The starting design was an 82-residue minibinder that lay against the β-sheet of CyaY, an iron-sulfur cluster assembly protein from Pseudomonadota.

Target sequence: MDDSEFNALAEQALARIDAALEACDADLDFELAPGGVLEIEFADRSKIIVNRHSIAKEIWVAARAGGFHFRWDGASWRDTRDNAELMEKLSTLASQQAGEAIVLR

Starting binder sequence: NNSGSSSMARVIAAMEEKLEKRIKELKESGELPKYDLEELNKKMYEELKKEAIEEEGDEGHIDDDVLKELFREMFYAYANSQ

Folding the sequences together gives this model.
């Protein structure tokens, strides 16, 4: 995967997450900042950061539970440790930090 | 509502830029192998966070646990890169 292909796929992923957060009816704030960093803030001021890293060709998610890495497998973004799908993992992490069920699809 | 703070994103961007430069300099001078990488990561985190916050001005809430974890990921990516 070259840098151009990675950037296009990562941009699509960040845009999908942003849209899912916008459609979500939960008590959280979010912003997709310049440079492609997505910041999510929960009612308790805790955060989840979604960033892309072109050297690794990964999407990185930093949450209270720890750091998570996702790679494109040709069809979806998959957690490099447990193979979980990106939106499913983000839903789990966000639910944990919000203290309520959050579904990002 | 979509009113979140962008100060953490600005601090992250500044820290990554500084980190890349510092690691590149250490590699080019032959100094990087002389460090315990975990000790260097912790030291650079505190130094570069302070510098980035000073440069970026006003700030929203900084989640130090999350920032530290993200920095650690960036640190090892740059330290281990060609």
């Amino acid at each position: 995967m070259d840098d151009s292909e990675f950037n296009a796929l990562a941009e699509q992923a960040l845009a999908r997450i942003d849209a899912a957060l916008e459609a979500c009816d939960a008590d959280l704030d979010f912003e997709l900042a310049p440079g492609g960093v997505l910041e999510i803030e929960f009612a308790d001021r805790s955060k989840i950061i979604v960033n892309r890293h072109s050297i690794a060709k990964e999407i990185w998610v930093a949450a209270r539970a720890g750091g998570f890495h996702f790679r494109w497998d040709g069809a979806s973004w998959r957690d490099t440790r447990d193979n979980a799908e990106l939106m499913e993992k983000l839903s789990t992490l966000a639910s944990q930090q919000a203290g309520e069920a959050i579904v990002l699809r | 509502n979509n009113s979140g703070s962008s100060s953490m994103a600005r601090v992250i961007a500044a820290m990554e830029e500084k980190l890349e430069k510092r690691i590149k300099e250490l590699k080019e001078s032959g100094e990087l192998p002389k460090y315990d990488l975990e000790e260097l990561n912790k030291k650079m985190y505190e130094e570069l966070k302070k510098e980035a916050i000073e440069e970026e001005g006003d700030e929203g809430h900084i989640d130090d646990d999350v920032l530290k974890e993200l920095f650690r990921e960036m640190f090892y990516a740059y330290a281990n890169s060609q």

The binder's first helix rested Met8, Ala9 and Ile12 on a patch formed by target Val37, Lys47 and Ile49. A loop bearing His61 and Asp63 ran beside target Arg45 and Lys47, and the third helix crossed target Ala62, Gly66 and Trp60. All structures and effects on binding were computed, not measured. Each mutant was compared with the working design, the best sequence up to that point.

## Mutant 1: S5E/A77N/S81I

Binder Ala77 lay against target Trp60, whereas Ser5 and Ser81 only grazed CyaY. With all three replaced, the binder was predicted to bind worse. The mutant could not be placed reliably on the target. A polar asparagine may have suited the tryptophan ring poorly, but its effect was not isolated.

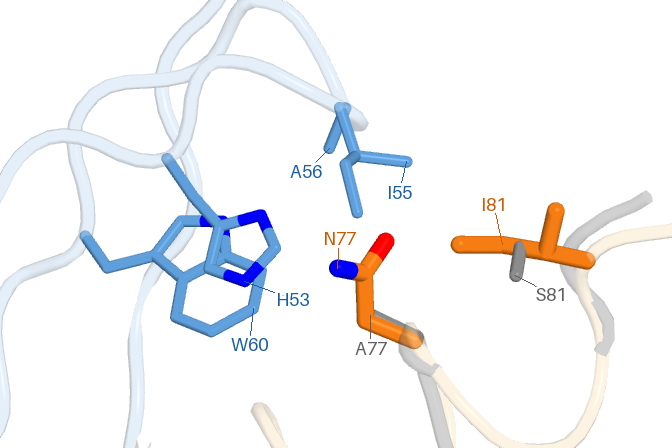
A77N and S81I, overlaid on the earlier pose near target Ile55 and Trp60, with old side chains gray, new ones orange and target residues blue. These views use one predicted model apiece and draw its polar contacts as dashes; the description keeps to bonds found in a majority of the models.

## Mutant 2: S6M

Binder Ser6, in the N-terminal loop, touched target Glu31 and hydrogen-bonded to it through the backbone. The predicted effect of S6M on binding was neutral. Methionine reached target Asp29, Phe30, Glu31 and Glu39 but lacked the hydrogen bond, perhaps an even trade. Serine was retained.

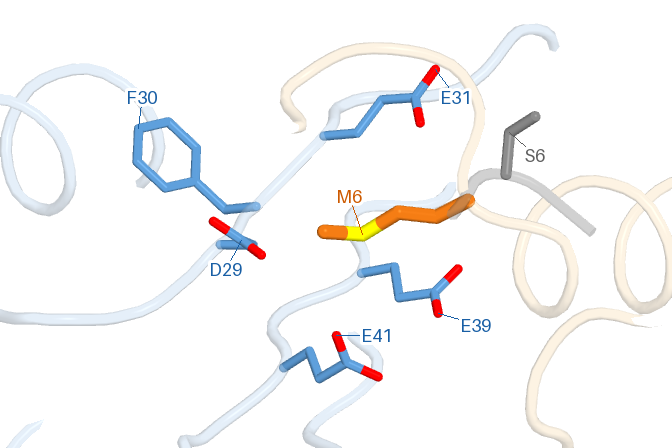
S6M beside target Asp29, Phe30, Glu31 and Glu39.

## Mutant 3: N2M

Asn2, near the binder's tip, had no persistent contact with CyaY. N2M left the modelled binder about as potent as before and was not kept. Methionine found no lasting partner either, which probably explained the indifference.

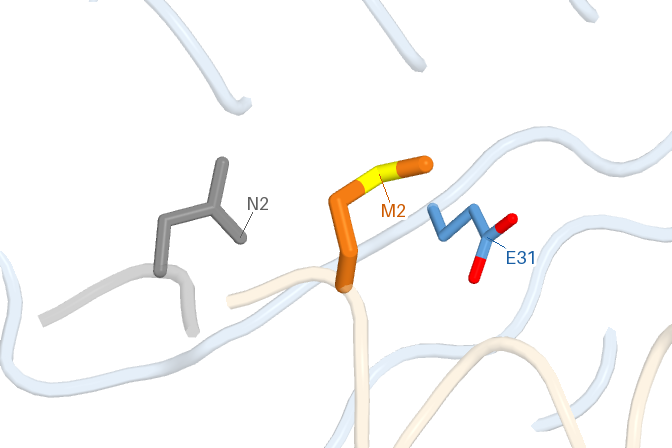
N2M and target Glu31, with the old binder overlaid on the new pose.

## Mutant 4: L70E/E73D/Y78D

In the binder's third helix, Leu70 contacted target Ile49 and Ala62, Glu73 met Trp60 and hydrogen-bonded to His69, and Tyr78 touched Ile55. Changing all three made the predicted hold far looser, and no dependable binding geometry emerged. Placing carboxylates against nonpolar side chains probably carried a desolvation cost, although no single mutation could be blamed.

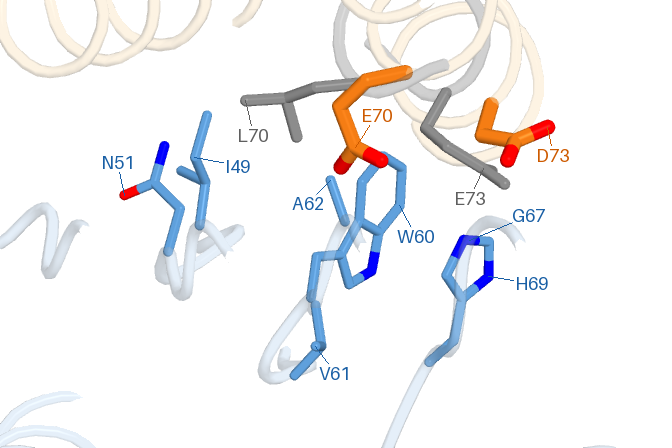
L70E and E73D near target Ile49, Trp60, Ala62 and His69.

## Mutant 5: M8S

Met8, in the binder's first helix, lay across target Lys47 and Ile49. M8S was flagged for a predicted loss of affinity, and the mutant's position was uncertain. Serine was presumably too short and polar to cover the isoleucine and the hydrocarbon stem of the lysine.

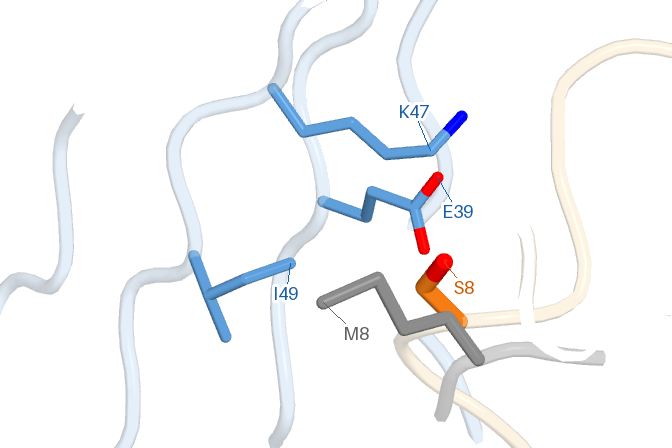
M8S with target Glu39, Lys47 and Ile49.

## Mutant 6: H61D/E69W/E73V

Binder His61 hydrogen-bonded with target Arg45 and Lys47, Glu69 lay over Gly66 and Gly67, and Glu73 engaged Trp60 and His69. When these three were mutated together, the binder was expected to bind worse. No trustworthy complex resulted. Valine's inability to hydrogen-bond to His69 was one possible cause among the three changes.

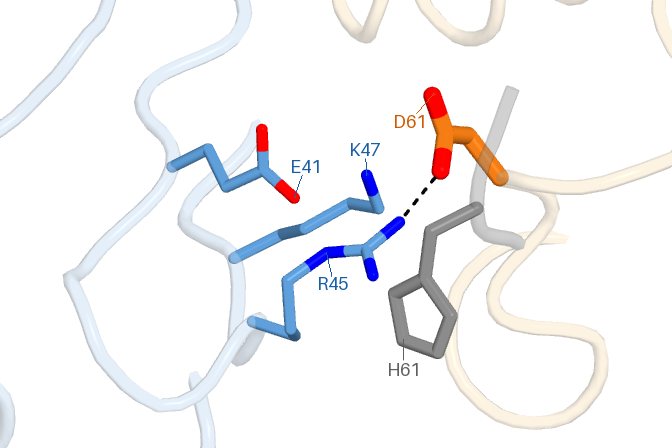
H61D near target Glu41, Arg45 and Lys47.

## Mutant 7: E69I

Here Glu69, the third-helix residue over target Gly66 and Gly67, was replaced alone. The computed effect on binding was strongly favorable, and E69I entered the working design. Isoleucine contacted just Gly66, so a wider footprint was not the explanation. Glycines leave the sheet's backbone exposed, and a nonpolar side chain probably covered that flat surface at less cost than a carboxylate, which must shed water.

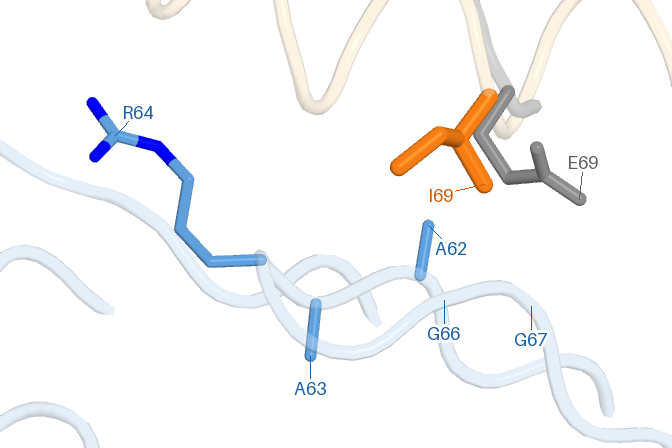
E69I with target Ala62, Gly66 and Gly67.

## Mutant 8: A9L

Ala9, in the binder's first helix, touched target Val37 and made a backbone hydrogen bond to Glu39. A9L rendered the binder neither more nor less potent in the prediction and was set aside. Leucine spread over target Glu31, Val37 and Glu39, but loss of the hydrogen bond may have offset the added packing.

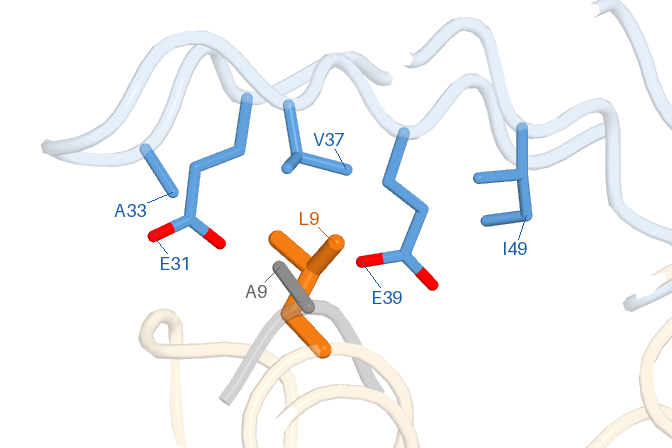
A9L among target Glu31, Val37 and Glu39.

## Mutant 9: A9L/D63P/A77S

Binder Ala9 and Ala77 touched target Val37 and Trp60, respectively. Asp63, in the binder's loop, hydrogen-bonded to the backbone of target Lys47 and formed a salt bridge with Arg64. The triple change greatly loosened the predicted hold and left the binding mode unresolved. Since A9L alone had been neutral, suspicion fell on proline, which could not reproduce the aspartate's polar bonds, and on serine beside the tryptophan.

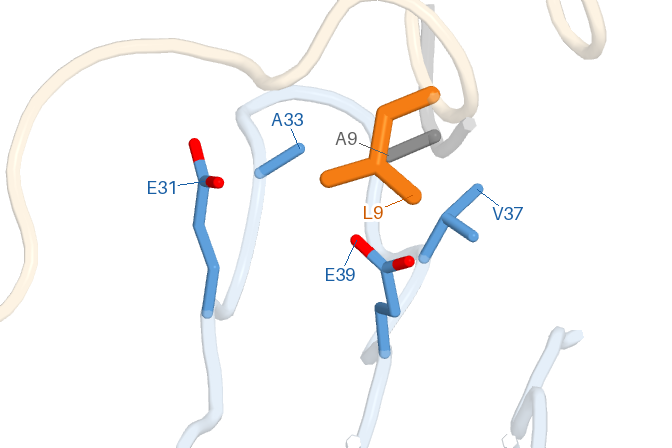
A9L near target Glu31, Ala33, Val37 and Glu39.

## Mutant 10: H61D

Binder His61 hydrogen-bonded to the backbone of target Arg45 and, through its own backbone, to Lys47. H61D registered as making little difference to predicted affinity, so histidine stayed. Aspartate formed a salt bridge with Lys47 but also approached target Glu39 and Glu41. Attraction and repulsion may have cancelled.

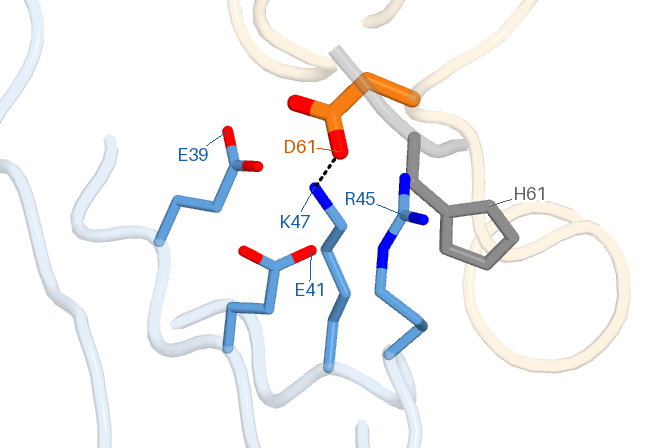
H61D among target Glu39, Glu41, Arg45 and Lys47.

## Mutant 11: V66T

Val66, in the binder's third helix, nestled against target Ala62, Ala63 and Arg64. With threonine there, the binder was predicted to bind worse. Thr66 hydrogen-bonded to the backbone of target Lys47 and touched Ile49 and Ala62, but losses elsewhere included the salt bridge from binder Asp63 to target Arg64. The two side chains are similar in shape, so the hydroxyl probably unsettled the fit.

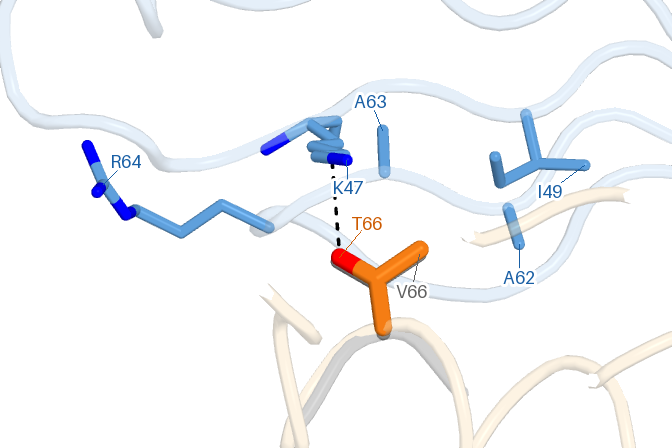
V66T with target Lys47, Ile49, Ala62 and Arg64.

## Mutant 12: I12K

Ile12, in the binder's first helix, leaned on target Ile49. I12K was evaluated as unfavorable for modelled binding. Lysine left Ile49 and merely brushed target Val37 and Asn51, apparently surrendering a hydrophobic contact without finding a partner for its charge.

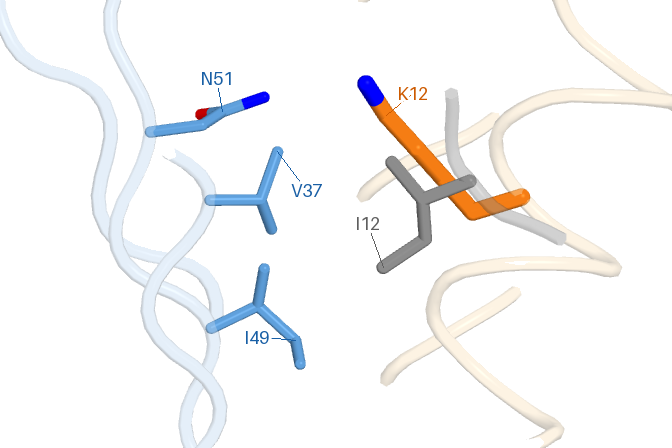
I12K near target Val37, Ile49 and Asn51.

## Mutant 13: E73D

Binder Glu73 rested on target Trp60 and hydrogen-bonded to His69. E73D rendered the binder more potent in the prediction and joined E69I in the working design. Aspartate preserved both interactions and also packed against His69, suggesting that the shorter side chain fitted more snugly. Its presence in mutant 4 showed how a useful mutation can be masked by its companions.

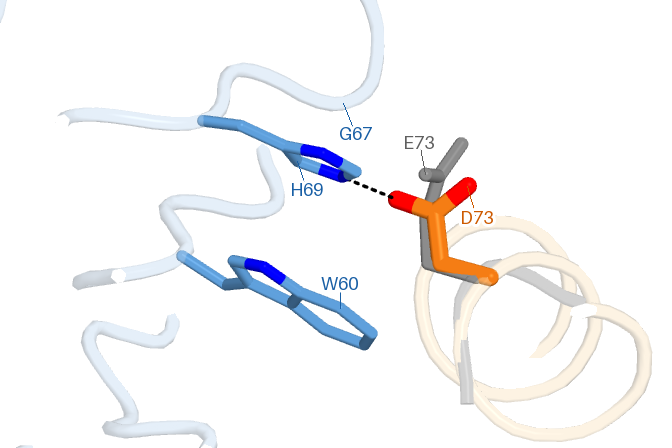
E73D with target Trp60, Gly67 and His69.

## Mutant 14: A9L

In the updated working design, Ala9 still touched target Val37 and hydrogen-bonded to Glu39. On changing it to leucine, the predicted hold was neither tighter nor looser, and alanine remained. Leucine again appeared to trade the hydrogen bond for packing against target Glu31 and Glu39.

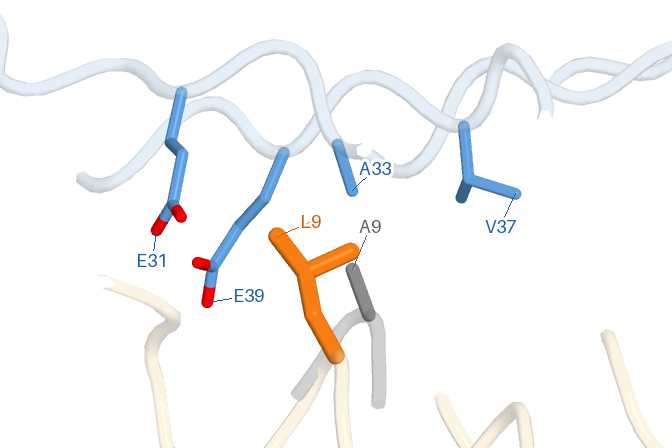
A9L beside target Glu31, Val37 and Glu39.

## Mutant 15: G60I/V66I/L70M

Binder Gly60, in the loop, skimmed target Arg45, while Val66 covered Ala62 through Arg64 and Leu70 met Ile49 and Ala62. The combination was flagged for lower predicted affinity. Ile60 found no stable contact, Ile66 exchanged target Arg64 for Ile49, and Met70 extended to Asn51 and Trp60. Binder His61 lost its backbone bond to target Lys47, and Asp63 its salt bridge to Arg64. Together, the bulkier residues may have displaced the loop.

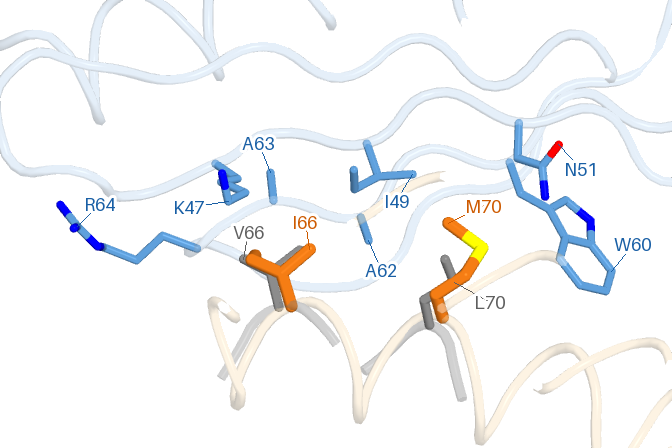
V66I and L70M with target Ile49, Asn51, Trp60 and Ala62.

## Mutant 16: D73T

Binder Asp73 contacted target Trp60 and His69, hydrogen-bonding to the latter. With threonine substituted, the binder was expected to bind worse. Thr73 touched both rings but, despite its hydroxyl, made no hydrogen bond to His69. That loss probably outweighed new packing elsewhere, such as binder Tyr78 against target His53.

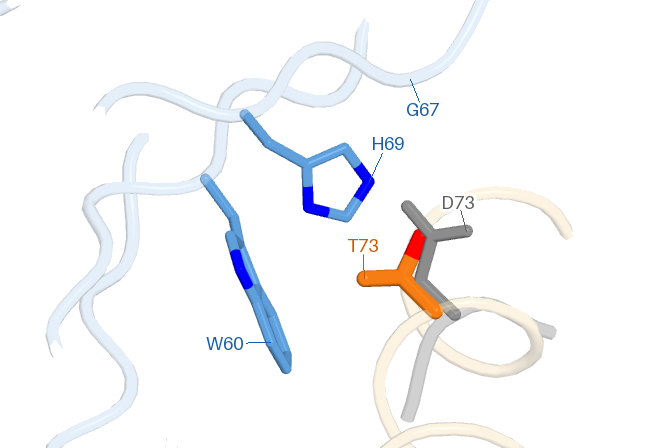
D73T near target Trp60 and His69.

## Mutant 17: A9L/H61D/D65I

Binder Ala9 met target Val37 and Glu39, His61 met Arg45 and Lys47, and Asp65, in the third helix, scarcely reached Arg64. The computed effect of the combination was favorable, and all three mutations entered the working design.

Leu9 covered target Glu31, Ala33, Val37 and Glu39. Asp61 formed salt bridges with target Arg45 and Lys47, though still close to Glu39 and Glu41, and Ile65 lay against Arg64. Because A9L and H61D had been neutral separately, isoleucine on the arginine's hydrocarbon stem was a plausible contributor. However, D65I was never tested alone, and the mutations may have cooperated.

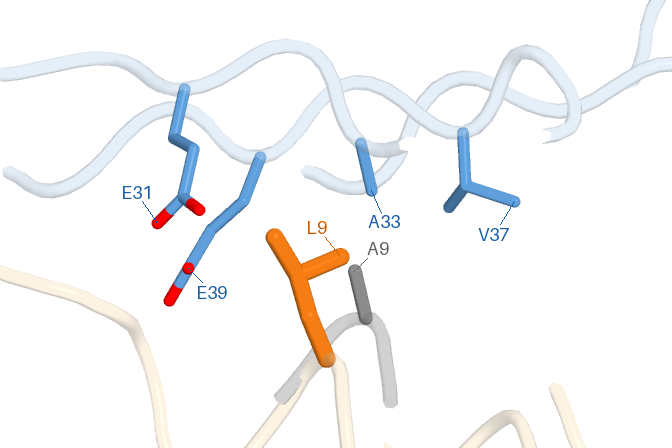
A9L with target Glu31, Ala33, Val37 and Glu39.

## Mutant 18: D73V

Binder Asp73 still lay against target Trp60 and hydrogen-bonded to His69. D73V rendered the modelled binder less potent, so aspartate was kept. Like threonine, valine touched both rings without the hydrogen bond, suggesting that packing alone was insufficient here.

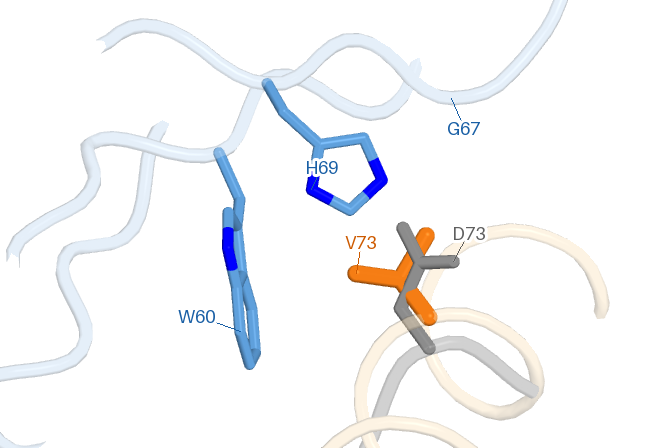
D73V beside target Trp60 and His69.

## What the predictions favored

The best design carried A9L/H61D/D65I/E69I/E73D. It was predicted to bind far better than the starting design, with a confidently modelled interface.

Final binder sequence: NNSGSSSMLRVIAAMEEKLEKRIKELKESGELPKYDLEELNKKMYEELKKEAIEEEGDEGDIDDIVLKILFRDMFYAYANSQ

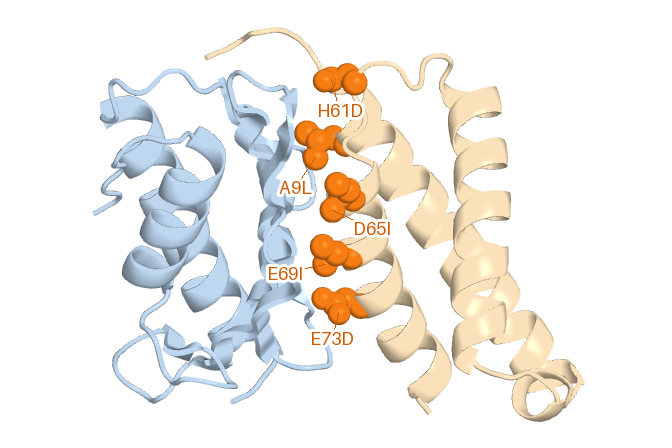
The final complex, with CyaY pale blue, the binder pale orange and side chains that differ from the start shown as orange spheres.

The predictions favored nonpolar cover for the CyaY sheet: binder Met8, Ile12 and Leu70 around target Ile49, a compact Val66 against Ala62 and, most clearly, isoleucine in place of glutamate at position 69, over Gly66. Among polar contacts, they favored a short carboxylate at binder position 73 that could both touch and hydrogen-bond to target His69. Binder Asp63, linking target Lys47 and Arg64, and Ala77, against Trp60, also appeared worth preserving, although neither was varied alone. Binder Leu9, Asp61 and Ile65 were supported only as a set.

The changes to avoid, by these predictions, were serine at binder position 8, lysine at 12, threonine at 66, and residues at 73 that gave up the histidine bond. Combinations that put acids on nonpolar contacts or enlarged positions 60, 66 and 70 together were also disfavored.